# Minibinder design against a bacterial HNH endonuclease signature motif containing protein

Target sequence: MNFPLASSWFIQKQYISLLRKQFNSSSRKNFLKNLSDSAKKVSTLKKYGFSDLEIAEIQNGKLPNQSWQVHHIKPLDDGGTNAFENLTLIRTNPYHAALTNAQNTMTKGMKAGDVKVLDWPMIDIDIYPPLE

Starting minibinder: MLTTAERARAAAARNGGFARVRIRLLADTDREYSAEVQLIDADGRPLSEPHRIDVHANPRDPDSARRARSALFLAIQDWLAGRATGPTTTIYLR

In silico complex, binder last:
């Protein structure tokens, strides 16, 4: 085991892996439940536009539908945490994966030093809770 | 003074819903996929300061290049939406 930099990097990688496991097993679910665990919070979700069925899913710690995901504001790989203030519920275009694949393909084959100009579609992205 | 996100939305309004982005690939090794991106107008003039995106790739992952390009795409979307904090976005792939 190499000290100090190699040990520090290895410990950081193990810590990030632990955080990712924690997110998948508990933090994501708890964040969603926290968004919906009072009458006032449910009222806020309704005003934002979630249906009764979608809110019931959120109360059960599940995503309201397949267009939403829980996103880290600061990625775990960049020193982010699973604290609720670092999490947000984000909705993207329902064809986001297909759009991502098309744009990923458009940059395929670029080499270091290459310059390319792309017309980037401006995607409407919804975030809950809304930014202040 | 307009933010990058405000400038991107204004430019897209004049271009059918598309913001024009110049992408300069800086590194495409098995350990690093890095690019510099900049919002430009129809004449190629800068509309934003450059933004740097560094992806630290996993050289042992056979899917690393595809994952790095996907990470770059998401970082560009975050930057154009005004969610980037500072001049550089850094991403570590597993």
């Amino acid at each position: 085991m190499n000290f100090p930099l190699a040990s520090s990097w290895f410990i950081q990688k193990q810590y990030i892996s632990l955080l990712r496991k924690q997110f998948n097993s508990s933090s994501r679910k708890n964040f969603l439940k926290n968004l919906s665990d009072s009458a006032k919070k449910v009222s806020t979700l309704k005003k934002y536009g979630f249906s009764d069925l979608e809110i019931a899913e959120i109360q059960n710690g599940k995503l309201p539908n397949q267009s939403w995901q829980v996103h880290h504001i600061k990625p775990l790989d960049d020193g982010g945490t699973n604290a609720f203030e670092n999490l947000t519920l984000i909705r993207t275009n329902p064809y986001h994966a297909a759009l991502t694949n098309a744009q990923n393909t458009m940059t395929k084959g670029m080499k270091a030093g290459d310059v390319k100009v792309l017309d980037w579609p401006m995607i409407d992205i919804d975030i809950y809770p809304p930014l202040e | 003074m307009l933010t990058t996100a405000e400038r991107a939305r204004a430019a897209a309004a004049r271009n059918g819903g598309f913001a024009r982005v110049r992408i300069r690939l800086l590194a495409d090794t098995d350990r690093e996929y890095s690019a510099e991106v900049q919002l430009i107008d129809a004449d190629g003039r800068p509309l934003s300061e450059p933004h740097r995106i560094d992806v630290h790739a996993n050289p042992r992952d056979p899917d690393s290049a595809r994952r790095a390009r996907s990470a770059l795409f998401l970082a560009i979307q975050d930057w154009l939406a005004g969610r980037a904090t500072g001049p550089t976005t850094t991403i570590y792939l597993r």

None of these binders was made or tested, so all structures and binding effects are computed predictions.

## Strand 1 and helix 2 of the binder

Round 1 tried F18T/F73M. Binder F18, in strand 1, lay against target D119, W120 and P121, and F73, in helix 2, against target Q103 and W120. Were the binder to take on both mutations, the predicted result would be essentially no change in binding. T18 lost target P121, while M73 kept both partners, as suits another large hydrophobic residue. The starting design remained the running best.

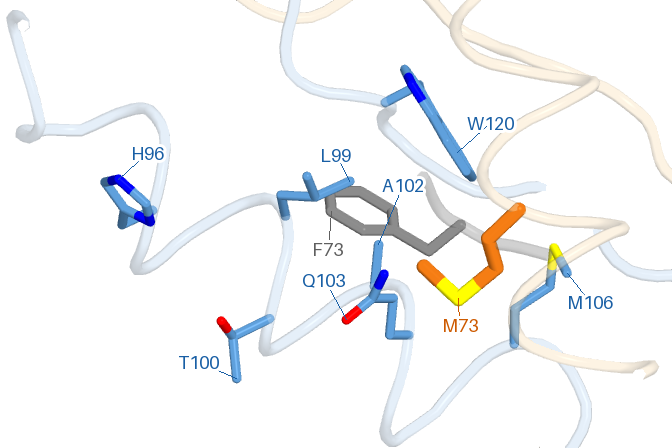
F73M near target Q103, M106 and W120, with the old side chain in gray, the new one in orange and target residues in blue. These views use one predicted model apiece and draw its polar contacts as dashes; the description keeps to bonds found in a majority of the models.

Round 2 tried R24L/R66F. Binder R24, in strand 1, touched target V115, and R66, in helix 2, had no consistent partner. With the running best as the baseline, the pair kept predicted affinity about level. L24 added target G113 and F66 reached target K74 and P75, but binder Q77 left target W120. The extra packing brought no net benefit, and neither mutation was kept.

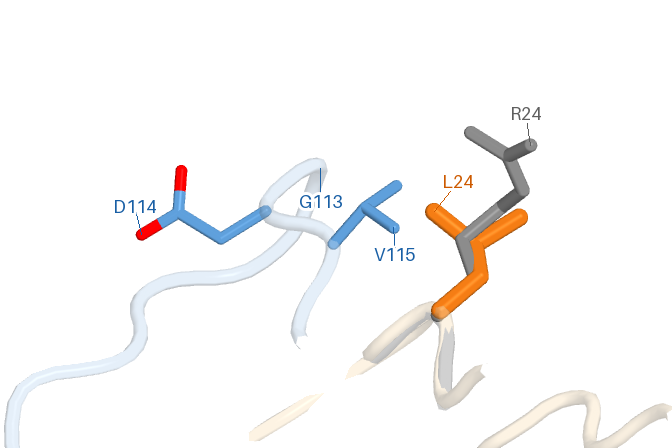
R24L beside target G113, D114 and V115, with the old binder overlaid on the new pose.

Round 3 tried Q77E in helix 2, where the glutamine rested on target W120. The mutation seemed inconsequential for modelled binding and was dropped. The binder shifted, but the similarly shaped glutamate still met the tryptophan.

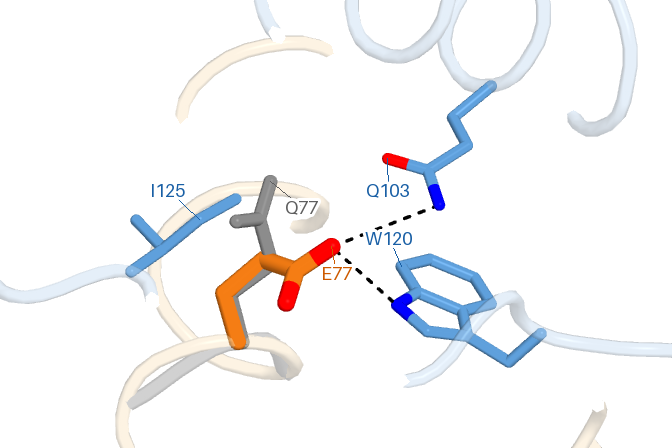
Q77E near target Q103 and W120, with the old binder overlaid on the new pose.

Round 4 tried R20K in strand 1. The arginine touched target V117 and formed a salt bridge with target D119. Adopting lysine was predicted to leave binding about the same. It preserved the positive charge and the bridge but lost the valine contact, and was not retained.

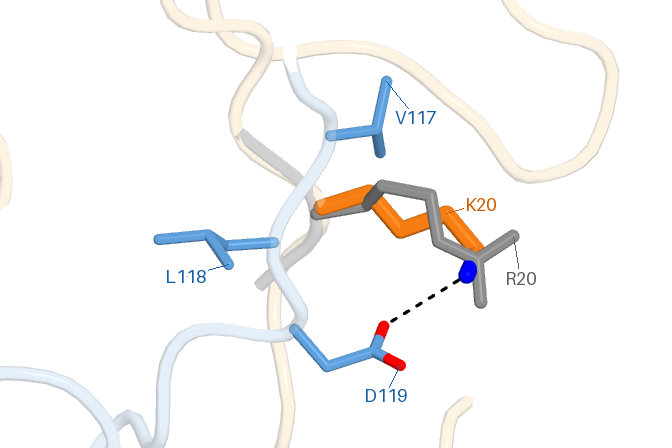
R20K beside target V117 and D119, with the old binder overlaid on the new pose.

## A binder loop and the contacts around target M122 and M106

Round 5 tried A57R at a loop position with no stable target contact. Relative to the running best, it raised predicted affinity greatly and was carried forward. R57 had no stable contact either, but the binder repositioned. G17 traded its backbone hydrogen bond with target M122 for one with target Y128, F18 reached target P94, R69 met target M106, and Q77 left target W120. The effect was presumably indirect, and the contacts do not show how the arginine caused it.

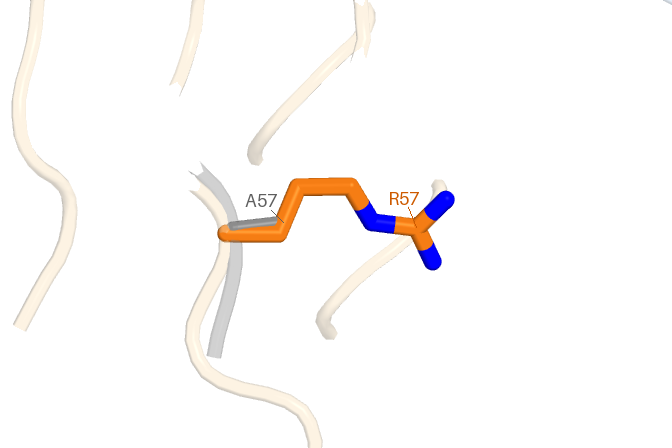
A57R, with the old binder overlaid on the new pose and no target residue near enough to draw.

Round 6 tried A19R in strand 1. The alanine paired its backbone with target W120 and touched target M122. In the running best, arginine appeared strongly unfavorable to predicted binding and was discarded. R19 added packing on target W120 and a hydrogen bond to the backbone of target P121, and binder Q77 returned to the tryptophan. However, binder A8, G17 and R69 lost their contacts with target M122, Y128 and M106, respectively. The long side chain probably disturbed the fit around it.

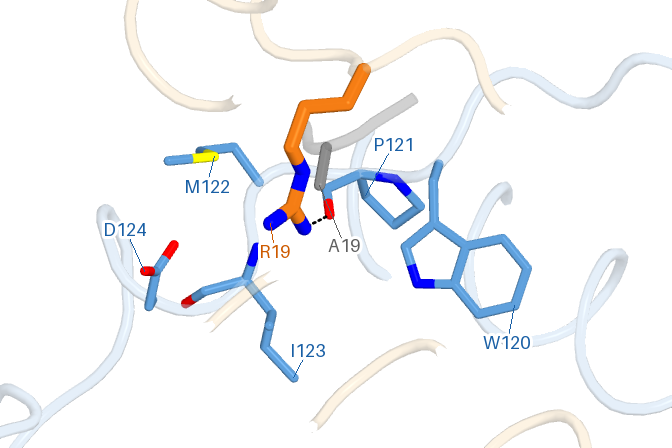
A19R among target W120, P121 and M122.

Round 7 tried R69Q in helix 2. The arginine lay against target M106 and K108, close to the lysine's positive charge. Taking on glutamine gave a predicted improvement in binding, and the running best now carried A57R/R69Q. Q69 kept the methionine contact and hydrogen-bonded to the backbone of target Q103 and N104. A neutral amide likely helped by removing charge repulsion while still offering a hydrogen bond donor.

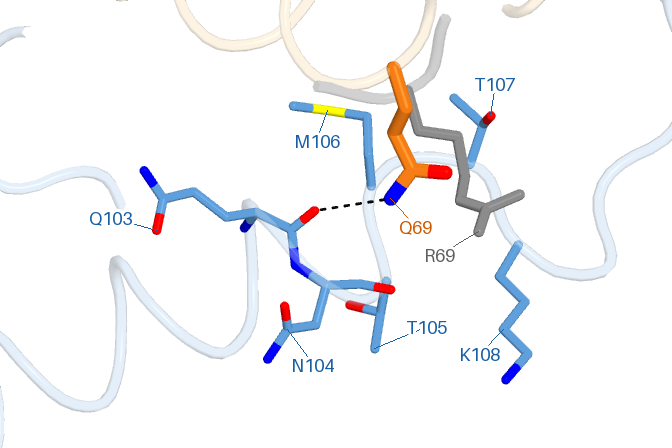
R69Q beside target Q103, N104, M106 and K108.

## Target V115, V117 and the patch around P75

Round 8 tried R22E/L74I. Binder R22, in strand 1, lay across target V115 and V117, and L74, in helix 2, touched target P75 and D78. Against the running best, the pair raised computed affinity, and both mutations were kept. E22 retained the valine contacts, I74 added target K74, and binder Q77 settled against target I73. Binder R20 lost its salt bridge to target D119. Closer packing of helix 2 may have helped, though the pair did not reveal which mutation mattered.

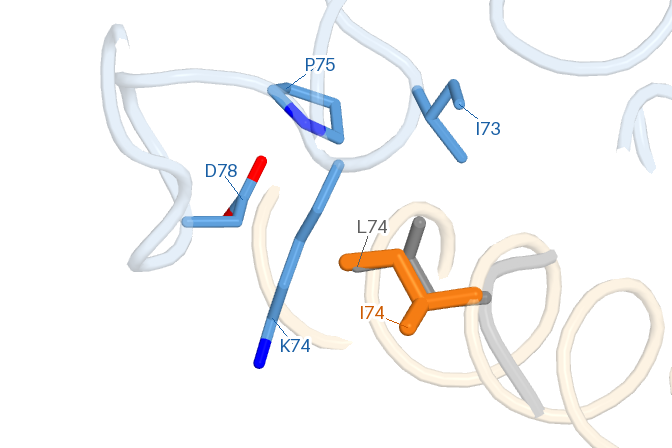
L74I against target I73, K74, P75 and D78.

Round 9 tried E22S, shortening the side chain that covered target V115 and V117. This seemed to make little difference to predicted binding, so E22 stayed. Serine only grazed target V115, K116 and V117, and the bridge from binder R20 to target D119 returned. Position 22 apparently did not need a negative charge.

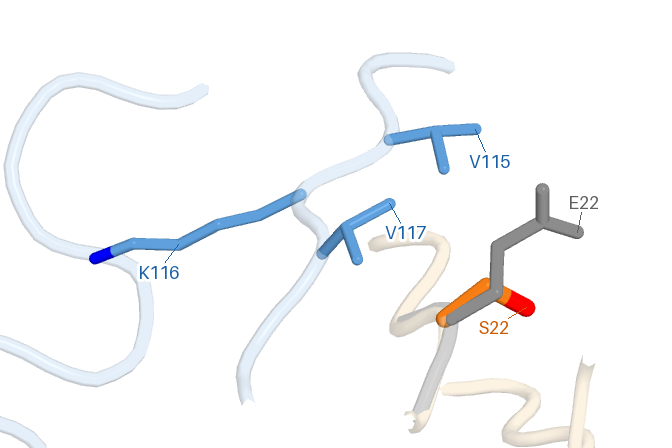
E22S over target V115, K116 and V117.

Round 10 tried D61E/F73R. Binder D61, in a loop, touched target W9, while F73 now sat among target L99, A102, Q103, M106 and W120. Adopting the pair was predicted to cause a large loss of binding, and it was rejected. E61 scarcely reached the tryptophan. R73 gained target P75 and a salt bridge with target D78 but left L99, A102 and M106, and binder Q69 and Q77 also lost packing. A charge in this largely hydrophobic site was a plausible cause, although D61E may have contributed.

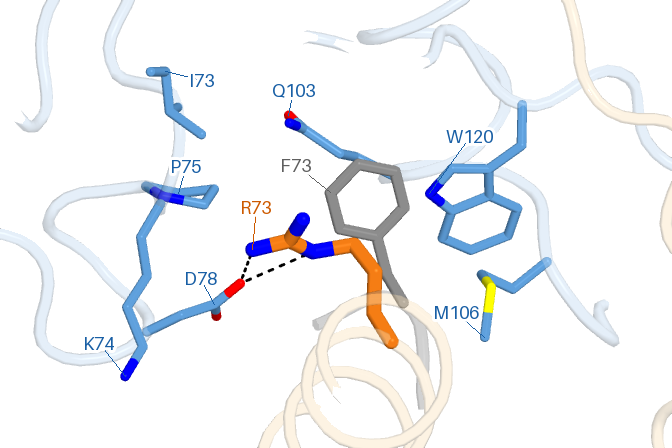
F73R near target P75, D78, Q103, M106 and W120.

## Binder helix 1 and the paired strands

Round 11 tried A8L/F18Y. Binder A8, in helix 1, touched target M122, and F18 nestled among target P94, Y95, A98 and D119 through P121. With the running best as the baseline, the pair lowered predicted affinity sharply and was dropped. L8 hardly met the methionine, Y18 lost the P94 contact, and binder L25 left target T107. Either added bulk may have fitted poorly.

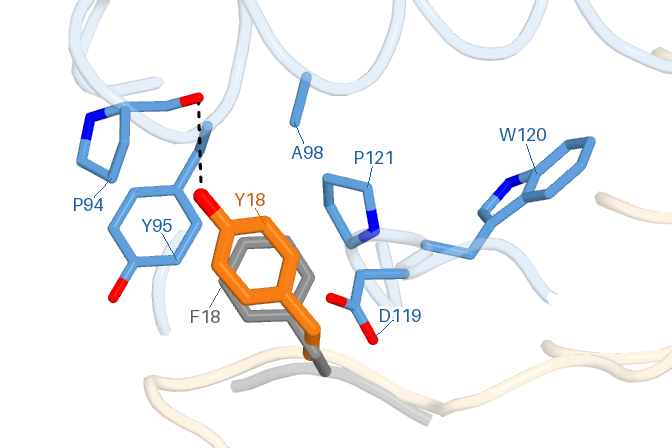
F18Y among target P94, Y95, A98, W120 and P121.

Round 12 tried R9A/L72Q. Binder R9, in helix 1, packed against target M122, hydrogen-bonded to its backbone and formed a salt bridge with target D124. L72, in helix 2, touched target M106. The pair appeared unfavorable to modelled binding and was not kept. Both replacements only brushed their methionines, and alanine could not supply the arginine's polar contacts. Either loss could explain the decline.

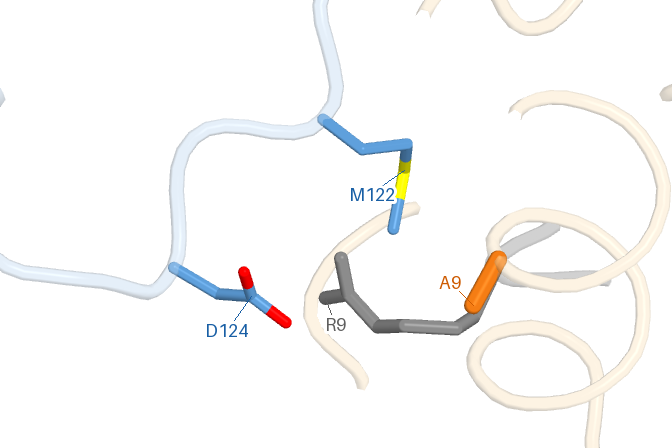
R9A near target M122 and D124.

Round 13 tried V21F in strand 1. The valine paired its backbone with target L118 and touched target W120. Were the binder to take on phenylalanine, a loss of binding would be expected, so V21 stayed. The ring added packing on target L118, but binder Q69 and F73 lost target M106, and L25 lost target A112. It may have been too large to let its neighbors seat properly.

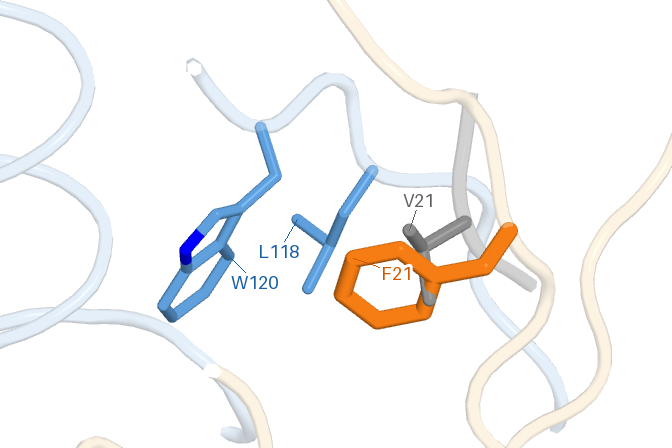
V21F against target L118 and W120.

Round 14 tried V21I at the same site beside target L118 and W120. Predicted affinity stayed near that of the running best, which was retained. Isoleucine also added packing on target L118, without the losses seen with phenylalanine. The site seemed to accommodate one extra carbon on a branched side chain.

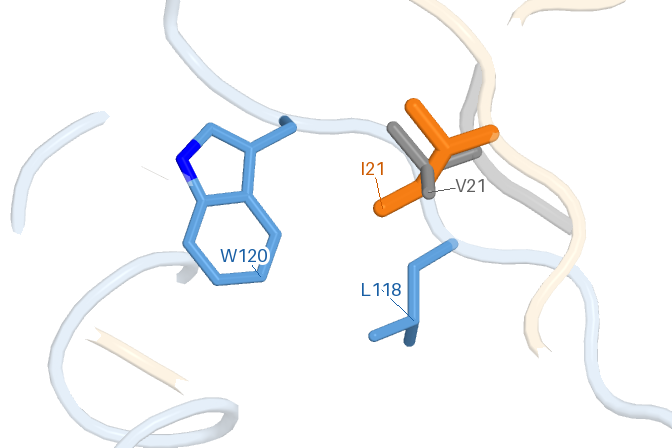
V21I against target L118 and W120.

Round 15 tried F18W/R24D. Binder F18 lay between the target's P94–A98 and D119–P121 stretches, and R24 touched target V115. The pair seemed highly unfavorable to computed binding and was discarded. Both new residues kept the same partners, and binder G17 regained its bond to target M122, but L25 lost target A112 and Q69 lost target M106. The larger ring may have strained the fit, though the charge reversal could not be ruled out.

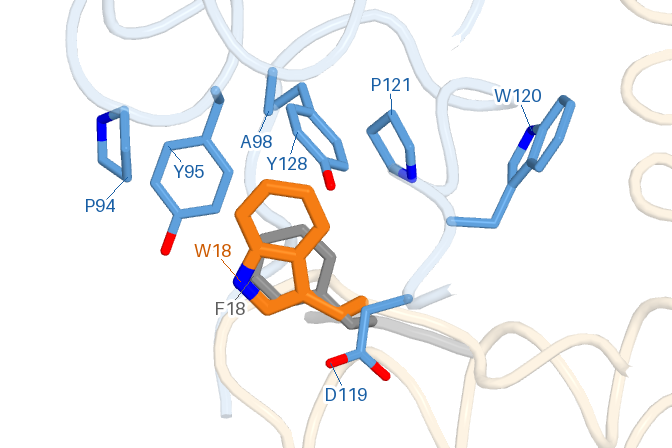
F18W among target P94, Y95, A98, W120 and P121.

## Around target T107 and Y128

Round 16 tried Y33F in strand 2, where the tyrosine touched and hydrogen-bonded to target T107. Removing the hydroxyl was predicted to leave binding roughly unchanged, and Y33 stayed. F33 kept the packing, while binder Q69 formed a hydrogen bond to the threonine, perhaps compensating. Binder R20 and L25 lost contact with target V117 and T107, respectively.

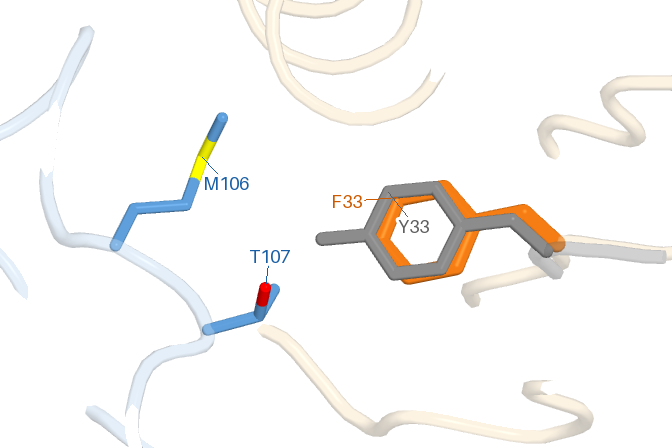
Y33F beside target M106 and T107.

Round 17 tried G17I/I23Q. Binder G17, in the loop before strand 1, made a backbone hydrogen bond to target Y128. I23, in the strand, paired with target K116 and packed against target L118. Compared with the running best, the pair lowered predicted affinity and was rejected. Both backbone bonds survived, I17 reached target Y95 and P129, and Q23 added a hydrogen bond to target W120, while binder Q77 left target I73. Placing a polar amide against hydrophobic residues may have cost more than it returned, but that mutation was not tried alone.

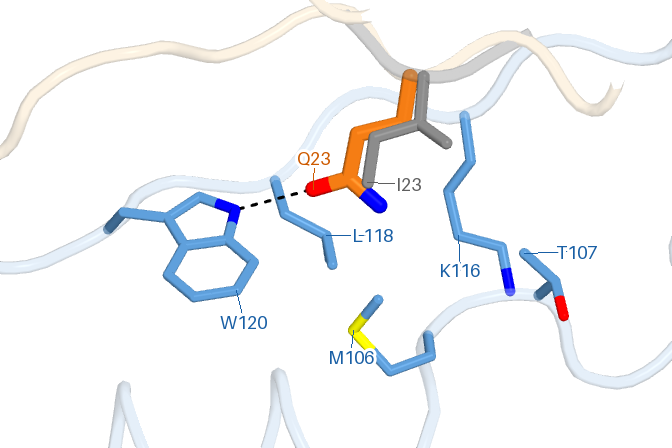
I23Q near target K116, L118 and W120.

Round 18 tried A8G/G17Y. Binder A8 touched target M122, and G17 bonded to target Y128 through its backbone. The pair seemed inconsequential for predicted binding and was not adopted. G8 almost lost the methionine, while Y17 kept the bond and spread over target Y95 and Y128 through P130. Opposing effects may have cancelled, or both may have been small.

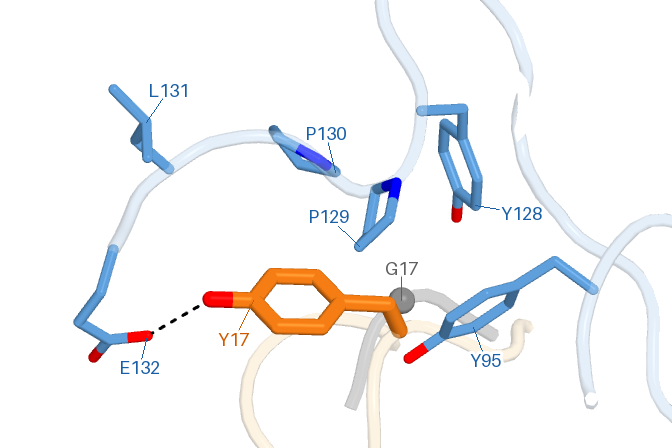
G17Y against target Y95, Y128, P129 and P130.

## The whole interface

The overall best design came from round 8 and carried R22E/A57R/R69Q/L74I. It was predicted to bind far better than the start, and its interface was modelled with confidence.

Final sequence: MLTTAERARAAAARNGGFARVEIRLLADTDREYSAEVQLIDADGRPLSEPHRIDVHRNPRDPDSARRAQSALFIAIQDWLAGRATGPTTTIYLR

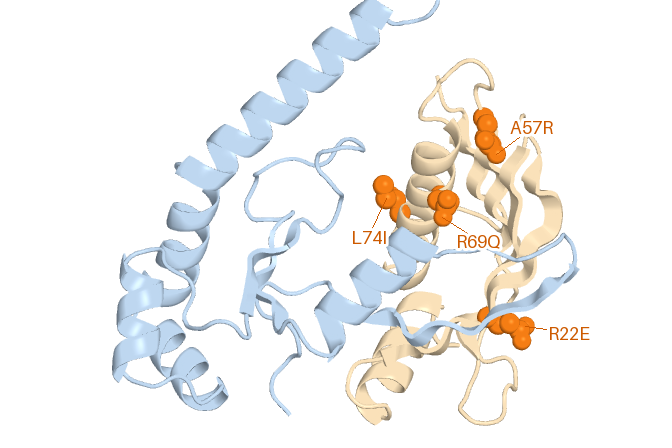
The final complex, with the target in pale blue, the binder in pale orange and the side chains that differ from the start as orange spheres.

The predictions favored a binder strand that paired backbone to backbone with target G113 through W120, using positions 19, 21, 23 and 25. Alanine suited position 19 and a branched hydrophobic residue suited 21, whereas arginine and phenylalanine, respectively, lowered predicted affinity. I23 and L25 supplied hydrophobic packing. Positions 20 and 22 were more forgiving, and the salt bridge to target D119 appeared dispensable.

On helix 2, the models favored a large hydrophobic residue at 73, supported by L72, I76 and L80 against target M106 and W120. Position 69 did better with neutral glutamine than with a positive charge near target K108, and I74 fitted beside target P75. R57 gave the largest predicted gain despite having no stable target contact.

Evidence from paired mutations was less certain. It favored keeping R9 near target M122 and D124 and L72 against target M106, and avoiding rings larger than phenylalanine at 18, a charge at 73 or a polar residue at 23. Throughout, added contacts often failed to improve predicted binding, especially when existing packing was lost elsewhere.